Engineer: The target is the minor capsid protein: MRYEDRVVFQLEQVATYNPKTSKKENALITYDAIPCNINPISRARKQLEFGDVKNDVSVLRIKESISHPVSHVLVNGIRYKIVDTRIYRHETSYYIEEVN

The starting design is a 93-residue minibinder: SKEFLKAFSFVLRNKLALAFYDLKEKYKLNKEKFERLDEKISKELLEYVKKEIKKEYPNIFSKEFEKKLEKEIKKNWKWIKKNRLDEILEEPQ

In silico complex, binder last:
Amino acid sequence: MRYEDRVVFQLEQVATYNPKTSKKENALITYDAIPCNINPISRARKQLEFGDVKNDVSVLRIKESISHPVSHVLVNGIRYKIVDTRIYRHETSYYIEEVN
Amino acid sequence: SKEFLKAFSFVLRNKLALAFYDLKEKYKLNKEKFERLDEKISKELLEYVKKEIKKEYPNIFSKEFEKKLEKEIKKNWKWIKKNRLDEILEEPQ
């Protein structure tokens, strides 16, 4: 398995009121890029495990464990929401849905 | 926020699973042994994850936060027992 892509993890927090602009603004934490593998899951697996998820689901794999909260990822200029995670002894999988 | 709570729940789930992998090796667990050691293992996992969170977030760790954290750890450990236990126990070393 090749880890040729780079993923940027993000945490999007609840919008807070900004008195300068008089608008609610999201706080976004962005982390350094790390190596990853990304592939779409089969339609059969998507229907079986993620039938309630509207869009296609991909699996993102990294050789690290992330010990802090994360909500989104950027890979190849595309932003995804994390819908599930599975940690294994030596690898972490994130199941991700593209957001517009 | 709901998104932060979900992201934090994933952190708890991952910490529990990694710690359980360590306990699997420590106790040479299979399904039968786990059933006999369930309460002991559940207690060890709870205390371990509480300590890890306190270490990582010392400034927000209070008695009130600890009570909520224990509830969330137990909820996520129940989820792992239902959804991941057999997979983890059957995984080769």

How does it sit on the target?

Analyst: All the structures and binding effects here are computed predictions, not laboratory measurements. The binder's first helix lies across the target's strands and loops. Its F4, A7 and V11 gather around target P69, F10 rests on the strand from I82 to T85, and N14 and L18 meet target I87. Binder Y21 lies against target Y88 and R89, while R13 and D22 form salt bridges with target D84 and R89, respectively. From the third helix, R84 reaches target R86 and I87.

Engineer: Binder N14, in the first helix, touches target I87. Could N14F boost affinity?

Analyst: No, it is predicted to reduce binding sharply. The mutant has no reliable placement on the target, so its contacts can't be read. A rigid aromatic ring may be too bulky for this spot. The starting design remains the parent sequence.

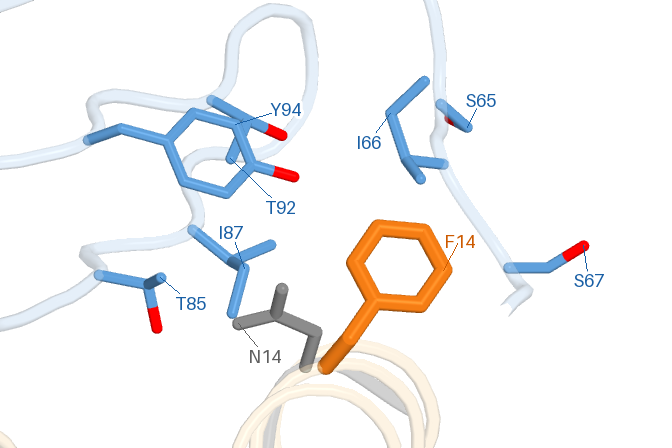
N14F, with the old side chain gray, the new one orange and target residues, including I66, I87 and T92, blue. Each close-up shows one of several predicted models, with close polar atoms joined by dashes; the text counts only contacts that most of the models share.

Engineer: Does N14Q, at that same position against target I87, strengthen or weaken the complex?

Analyst: It strengthens the predicted complex. Q14 touches target S65 and I87 and hydrogen-bonds to T92 and the backbone of I66, while binder A17 also comes against I87. One extra methylene probably lets the amide reach polar partners that asparagine could not. N14Q enters the parent sequence.

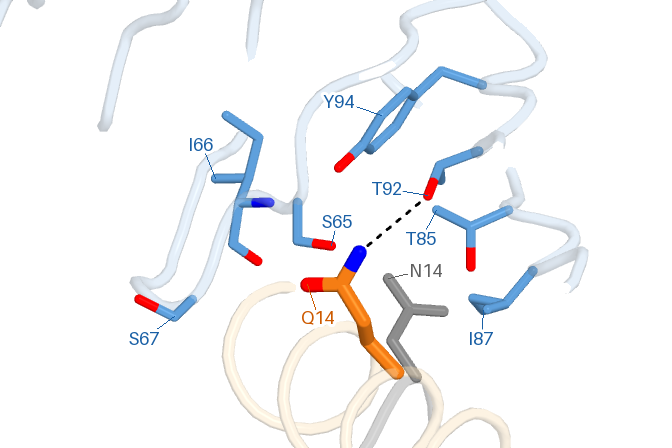
N14Q among target S65, I66, I87 and T92.

Engineer: Binder E87, in the third helix, only grazes target Y88. Is binding impaired by E87K?

Analyst: Yes, predicted binding is severely impaired, and no dependable bound arrangement emerges. So slight a contact doesn't explain the loss, though a positive charge may be unwelcome near target R86 and R89. E87 stays.

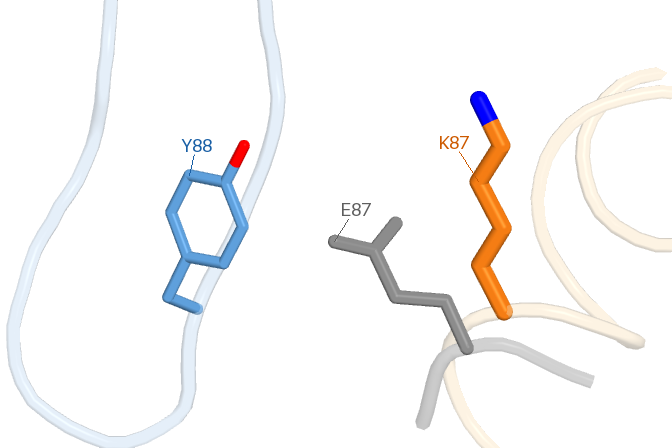
E87K beside target Y88.

Engineer: Binder R84, also in the third helix, hydrogen-bonds to the backbone of target I87. Give me a call on R84Q: keep, cut, or indifferent?

Analyst: Keep; modelled binding improves. Q84 retains that bond and rests against target R86. Binder W79 also meets R86, L18 reaches target R89, and E87 hydrogen-bonds to target Y88. In this sequence, removing a positive charge beside R86 may let the helix settle more closely.

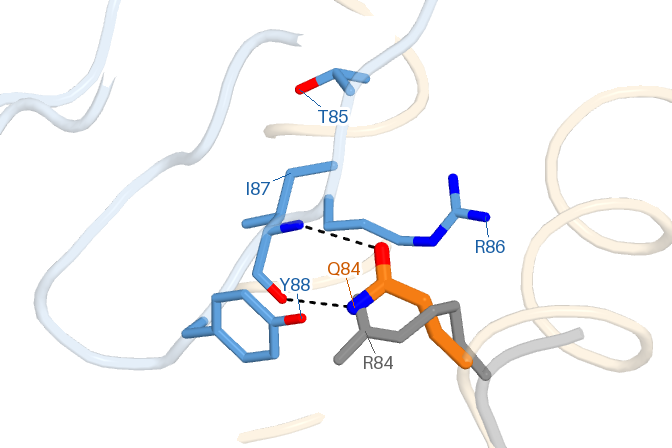
R84Q with target R86, I87 and Y88.

Engineer: In the first helix, binder R13 forms a salt bridge with target D84. Does R13Y weaken or strengthen binding?

Analyst: It weakens predicted binding greatly. Tyrosine lies along target T85, R86 and I87 and bonds to the I87 backbone, but the salt bridge is gone, and binder F4, K6 and A7 lose contacts with target P69, V83 and V70. The new packing apparently can't make up for these losses, so R13 stays.

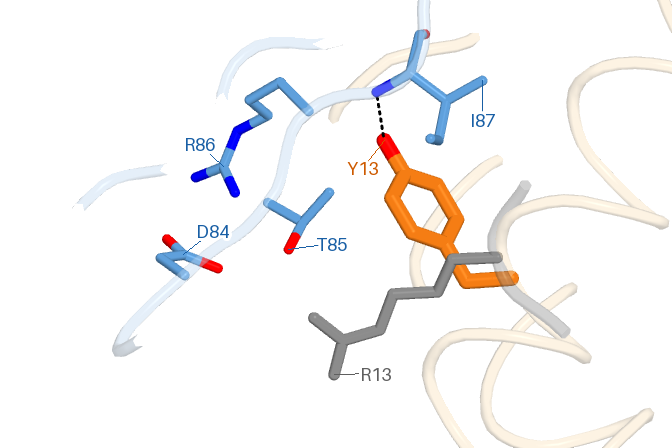
R13Y along target D84, T85, R86 and I87.

Engineer: Binder F10 covers target I82, D84 and T85. What is the expected outcome of F10V relative to the parent sequence?

Analyst: Binding is expected to be far worse. Valine touches target V70 instead of that strand. Binder K6 loses target V83, although F8 picks up target P69. A short, branched side chain probably can't span the gap to the strand, and the mutation is dropped.

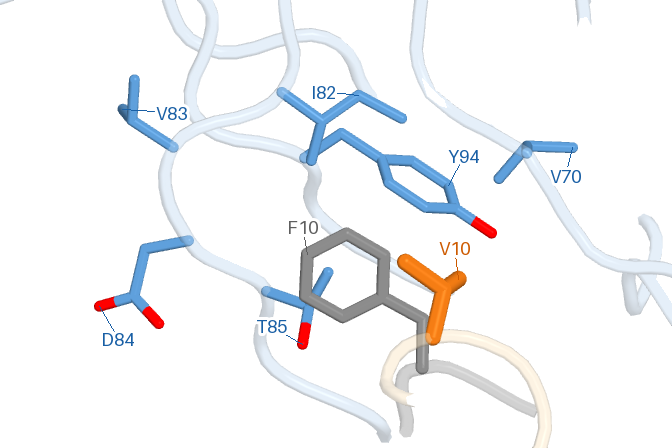
F10V with target V70 and the strand from I82 to T85.

Engineer: Could F10L, replacing the same ring on that strand, boost affinity?

Analyst: No, predicted binding stays level. Leucine still reaches target I82 and T85, though binder S1 and K6 lose target V14 and V83. Taken with valine, this suggests that hydrophobic reach matters more than aromaticity. The parent sequence keeps F10.

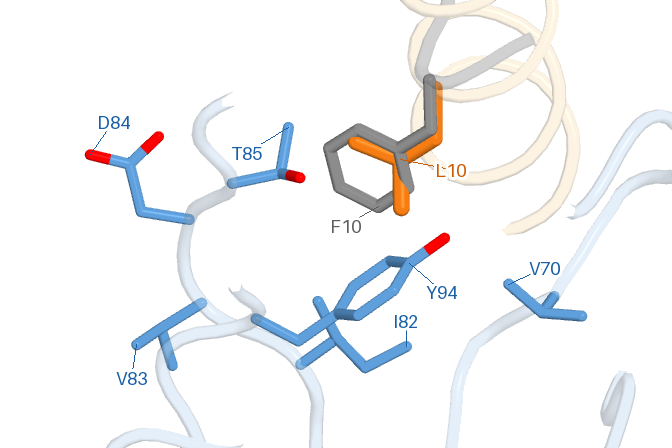
F10L with target V70, I82 and T85.

Engineer: Farther along the first helix, binder Y21 lies against target Y88 and R89. Does Y21D strengthen or weaken the complex?

Analyst: It weakens the modelled complex by a wide margin. Aspartate forms a salt bridge with target R89 but leaves Y88. Binder D22 loses its own bridge to R89, and L18 loses target I87 and R89. New backbone bonds, from binder K6 to target V83 and binder E91 to R89, don't rescue it. The mutant seems to trade one salt bridge for another while giving up broad packing. Y21 stays.

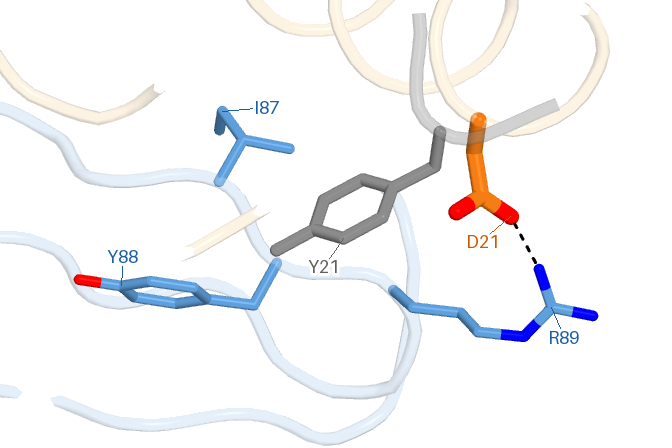
Y21D beside target I87, Y88 and R89.

Engineer: Binder V11 faces the target loop at S67, H68 and P69. Is binding impaired by V11F?

Analyst: Not at all; it's predicted to be enhanced. F11 meets the same loop residues, perhaps covering them more fully. Nearby contacts shift: binder E3 gains target E12 and H72, F4 exchanges target P69 for Q13, and S1 loses its hold on target V14. Binder Q14 also loses its bond to target T92. V11F is carried forward.

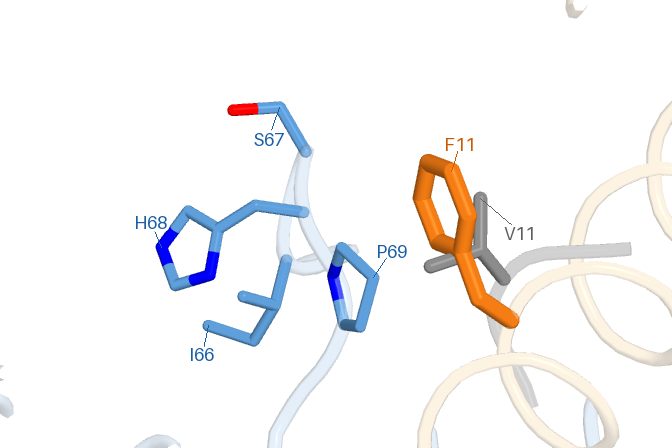
V11F against target S67, H68 and P69.

Engineer: Binder E25, in the first helix, now has a salt bridge with target R89. Is E25Y one to keep, cut, or treat with indifference?

Analyst: Indifferent; computed binding is flat. Tyrosine finds no lasting target contact. The lost bridge looks dispensable, possibly because binder D22 already pairs with R89. E25 stays.

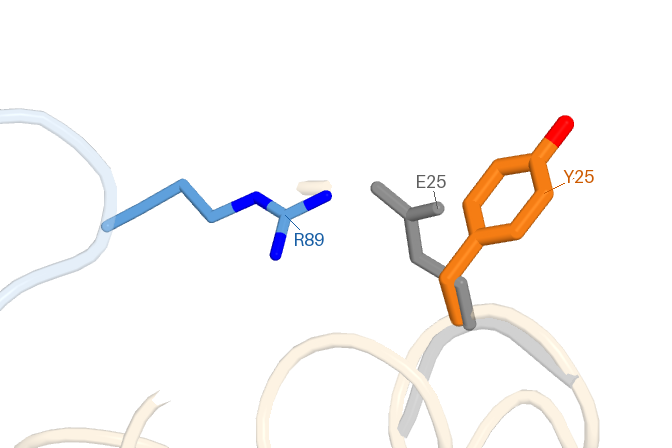
E25Y near target R89.

Engineer: Near the start of that helix, binder E3 touches target E12 and H72. Does E3R weaken or strengthen binding?

Analyst: Neither; it's steady in the prediction. Arginine keeps both contacts and adds a salt bridge with target E12, but it also approaches the positive target K81, and binder R13 loses a hydrogen bond to target T85. The gains and costs may cancel, and E3 is retained.

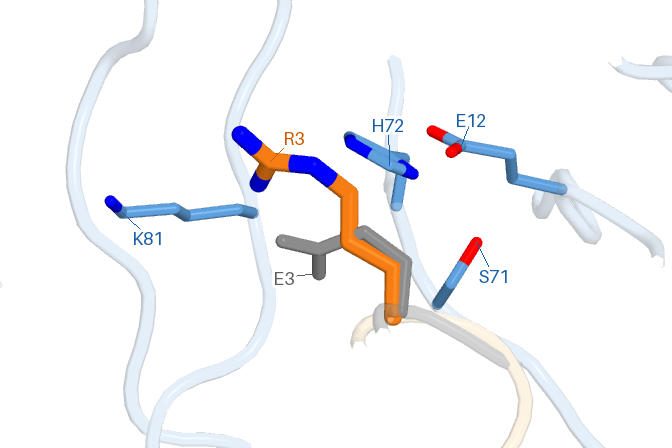
E3R among target E12, H72 and K81.

Engineer: Binder F11 rests on target S67, H68 and P69. How should F11M compare with the parent sequence?

Analyst: Binding is expected to be comparable. Methionine covers the same loop. Binder Q14 swaps its bond to the target I66 backbone for one to T92, E3 loses target E12, and the backbone of binder N83 loses a bond to target R86. A hydrophobic side chain larger than valine seems to suffice, with or without a ring. F11 stays.

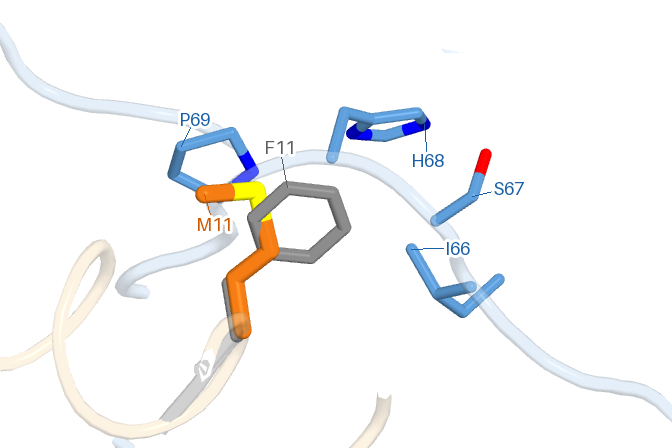
F11M against target S67, H68 and P69.

Engineer: Binder E91, in the C-terminal loop, just brushes target Y88. Could E91P boost affinity?

Analyst: No, binding is predicted to stay level. Proline makes no persistent target contact. Binder N83 loses its backbone bond to target R86, and binder R13 moves near that same positive residue. Position 91 is probably too peripheral to matter much, and the parent sequence is unchanged.

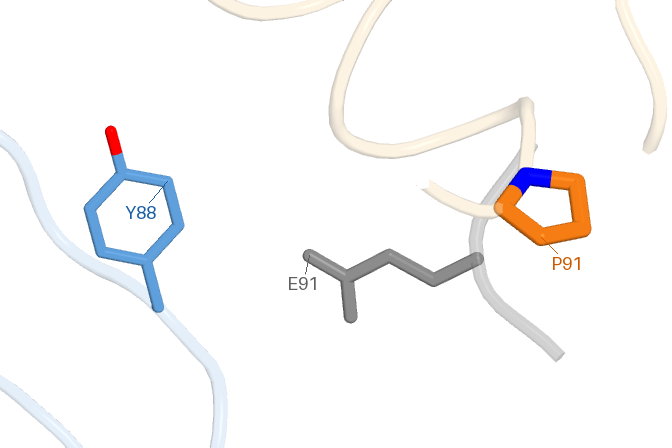
E91P near target Y88.

Engineer: Binder A17, in the first helix, touches target I87. Does A17I strengthen or weaken the complex?

Analyst: It does neither in the prediction. Isoleucine touches I87 without finding another partner. Again binder R13 nears target R86, and binder N83 loses its bond there. Alanine may already supply the useful packing, so A17 stays.

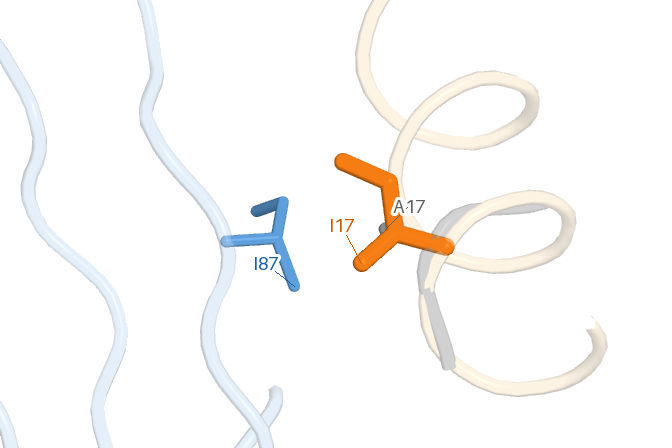
A17I beside target I87.

Engineer: Binder F4 lies on the target strand at L11 and Q13. Is binding impaired by F4I?

Analyst: No, modelled binding is preserved. Isoleucine shifts onto target E12, Q13 and V14, while binder K6 loses target V83. This edge of the site appears to accept either hydrophobic shape. With no gain, F4 stays.

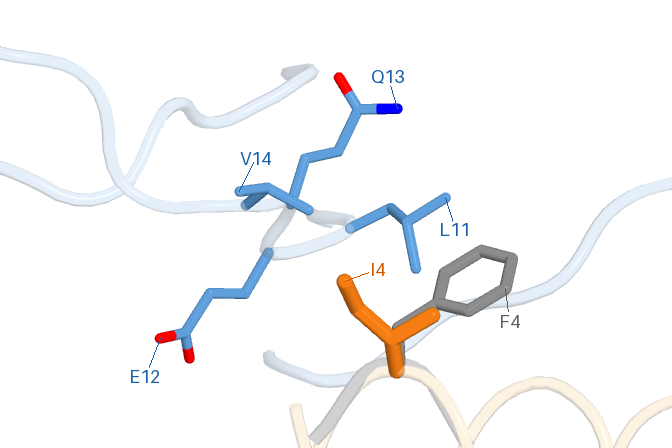
F4I along target L11, E12, Q13 and V14.

Engineer: Binder S1, at the N-terminus, skims target E12, Q13 and V14. What's the call on S1D: keep, cut, or indifferent?

Analyst: Indifferent; predicted binding is flat. Aspartate only brushes target V14 and A15, and binder E3 loses target E12 and H72. The new charge seems to find no partner, and S1 stays.

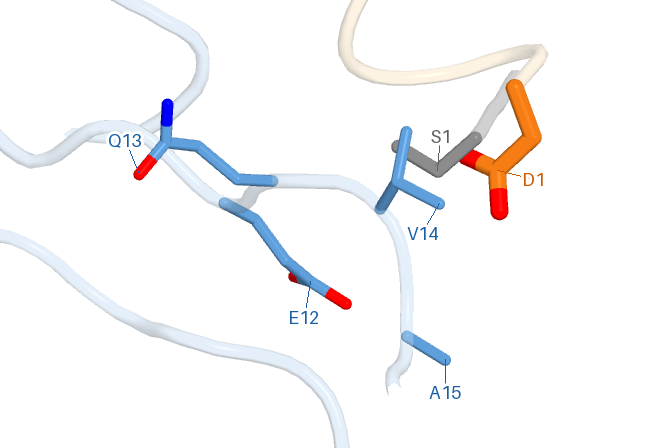
S1D near target E12, Q13, V14 and A15.

Engineer: E3G removes the binder side chain that meets target E12 and H72. Does it weaken or strengthen binding?

Analyst: Neither; computed binding holds steady. Glycine makes only glancing contact with target E12 and S71. Since glutamate, arginine and glycine fare alike, this side chain probably contributes little. The mutation isn't adopted.

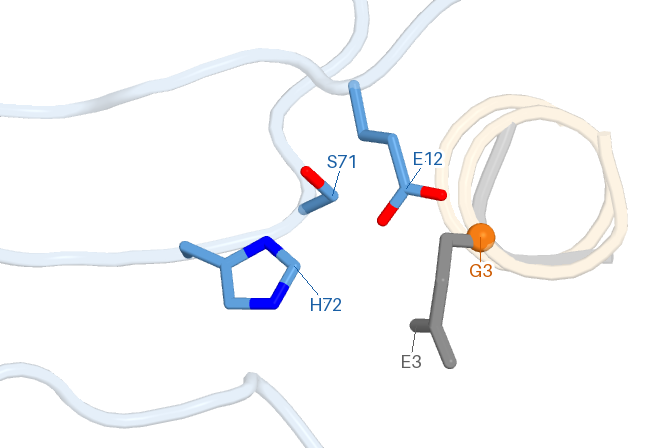
E3G with target E12, S71 and H72.

Engineer: Binder Q84 rests on target R86 and bonds to the I87 backbone. What is expected of the reversal, Q84R, relative to the parent sequence?

Analyst: Predicted binding is comparable. Arginine keeps the backbone bond but puts its charge near target R86. Binder W79 loses R86, and R13 loses its hydrogen bonds to target T85. Glutamine's earlier advantage may therefore depend on the surrounding sequence, which now includes F11, though the contacts don't explain how. Q84 stays.

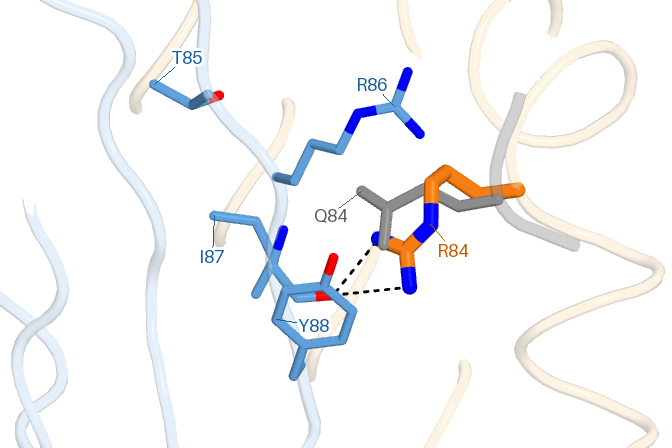
Q84R with target T85, R86 and I87.

Engineer: Back at binder S1, with its faint contacts to target E12, Q13 and V14, could S1G boost affinity?

Analyst: No, binding is expected to stay level. Glycine grazes target Q13 and V14. As with aspartate, the terminus seems too loosely engaged to matter, so S1 remains.

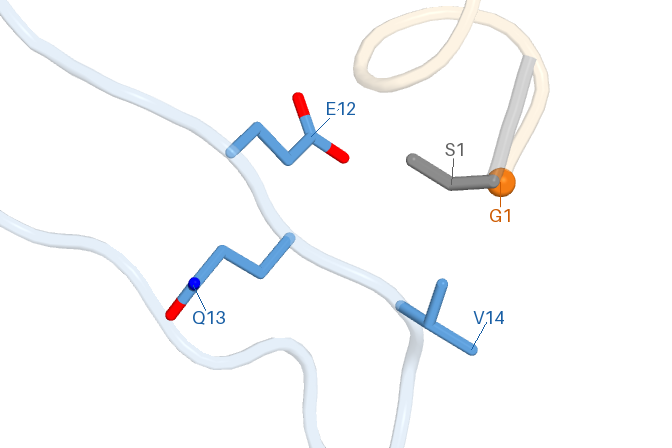
S1G near target E12, Q13 and V14.

Engineer: Which design comes out best overall?

Analyst: The one carrying V11F, N14Q and R84Q. It is predicted to bind far better than the starting design, and its interface is modelled with confidence. Its sequence is: SKEFLKAFSFFLRQKLALAFYDLKEKYKLNKEKFERLDEKISKELLEYVKKEIKKEYPNIFSKEFEKKLEKEIKKNWKWIKKNQLDEILEEPQ

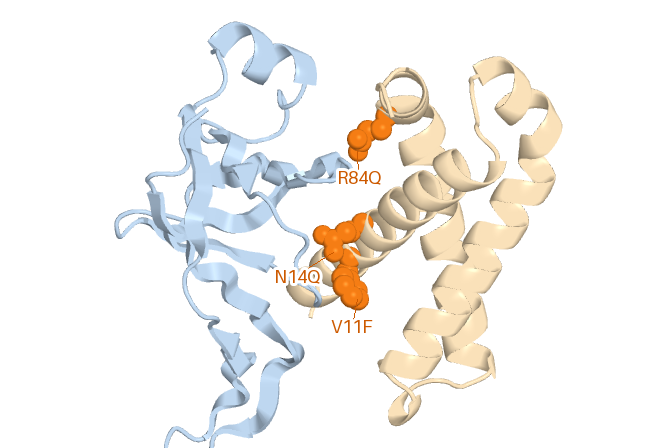
The whole final complex, with the target pale blue, the binder pale orange and the side chains changed by V11F, N14Q and R84Q as orange spheres.

Engineer: So what does this target want from a binder?

Analyst: The predictions favor a helix that spans the target's loop from S65 to V70 and its stretch from I82 to R89. Binder position 10 needs a hydrophobic side chain long enough to reach the strand, such as phenylalanine or leucine, and position 11 favors phenylalanine or methionine over the loop. Arginine at 13 pairs with target D84, and glutamine at 14 reaches the loop backbone. Binder A17 and L18 cover target I87, while tyrosine at 21 lies on target Y88 and R89, with acidic neighbors to meet that arginine. In the third helix, they favor glutamate at 87 and a hydrogen bond from position 84 to the target I87 backbone, with glutamine at least as good as arginine.

They disfavor phenylalanine at binder position 14, valine at 10, tyrosine at 13, aspartate at 21 and lysine at 87. The substitutions at 1, 3, 4, 17, 25 and 91 leave predicted binding about the same. A new salt bridge or hydrogen bond doesn't ensure a predicted gain, especially when the central packing or the pairing with target D84 is lost along the way.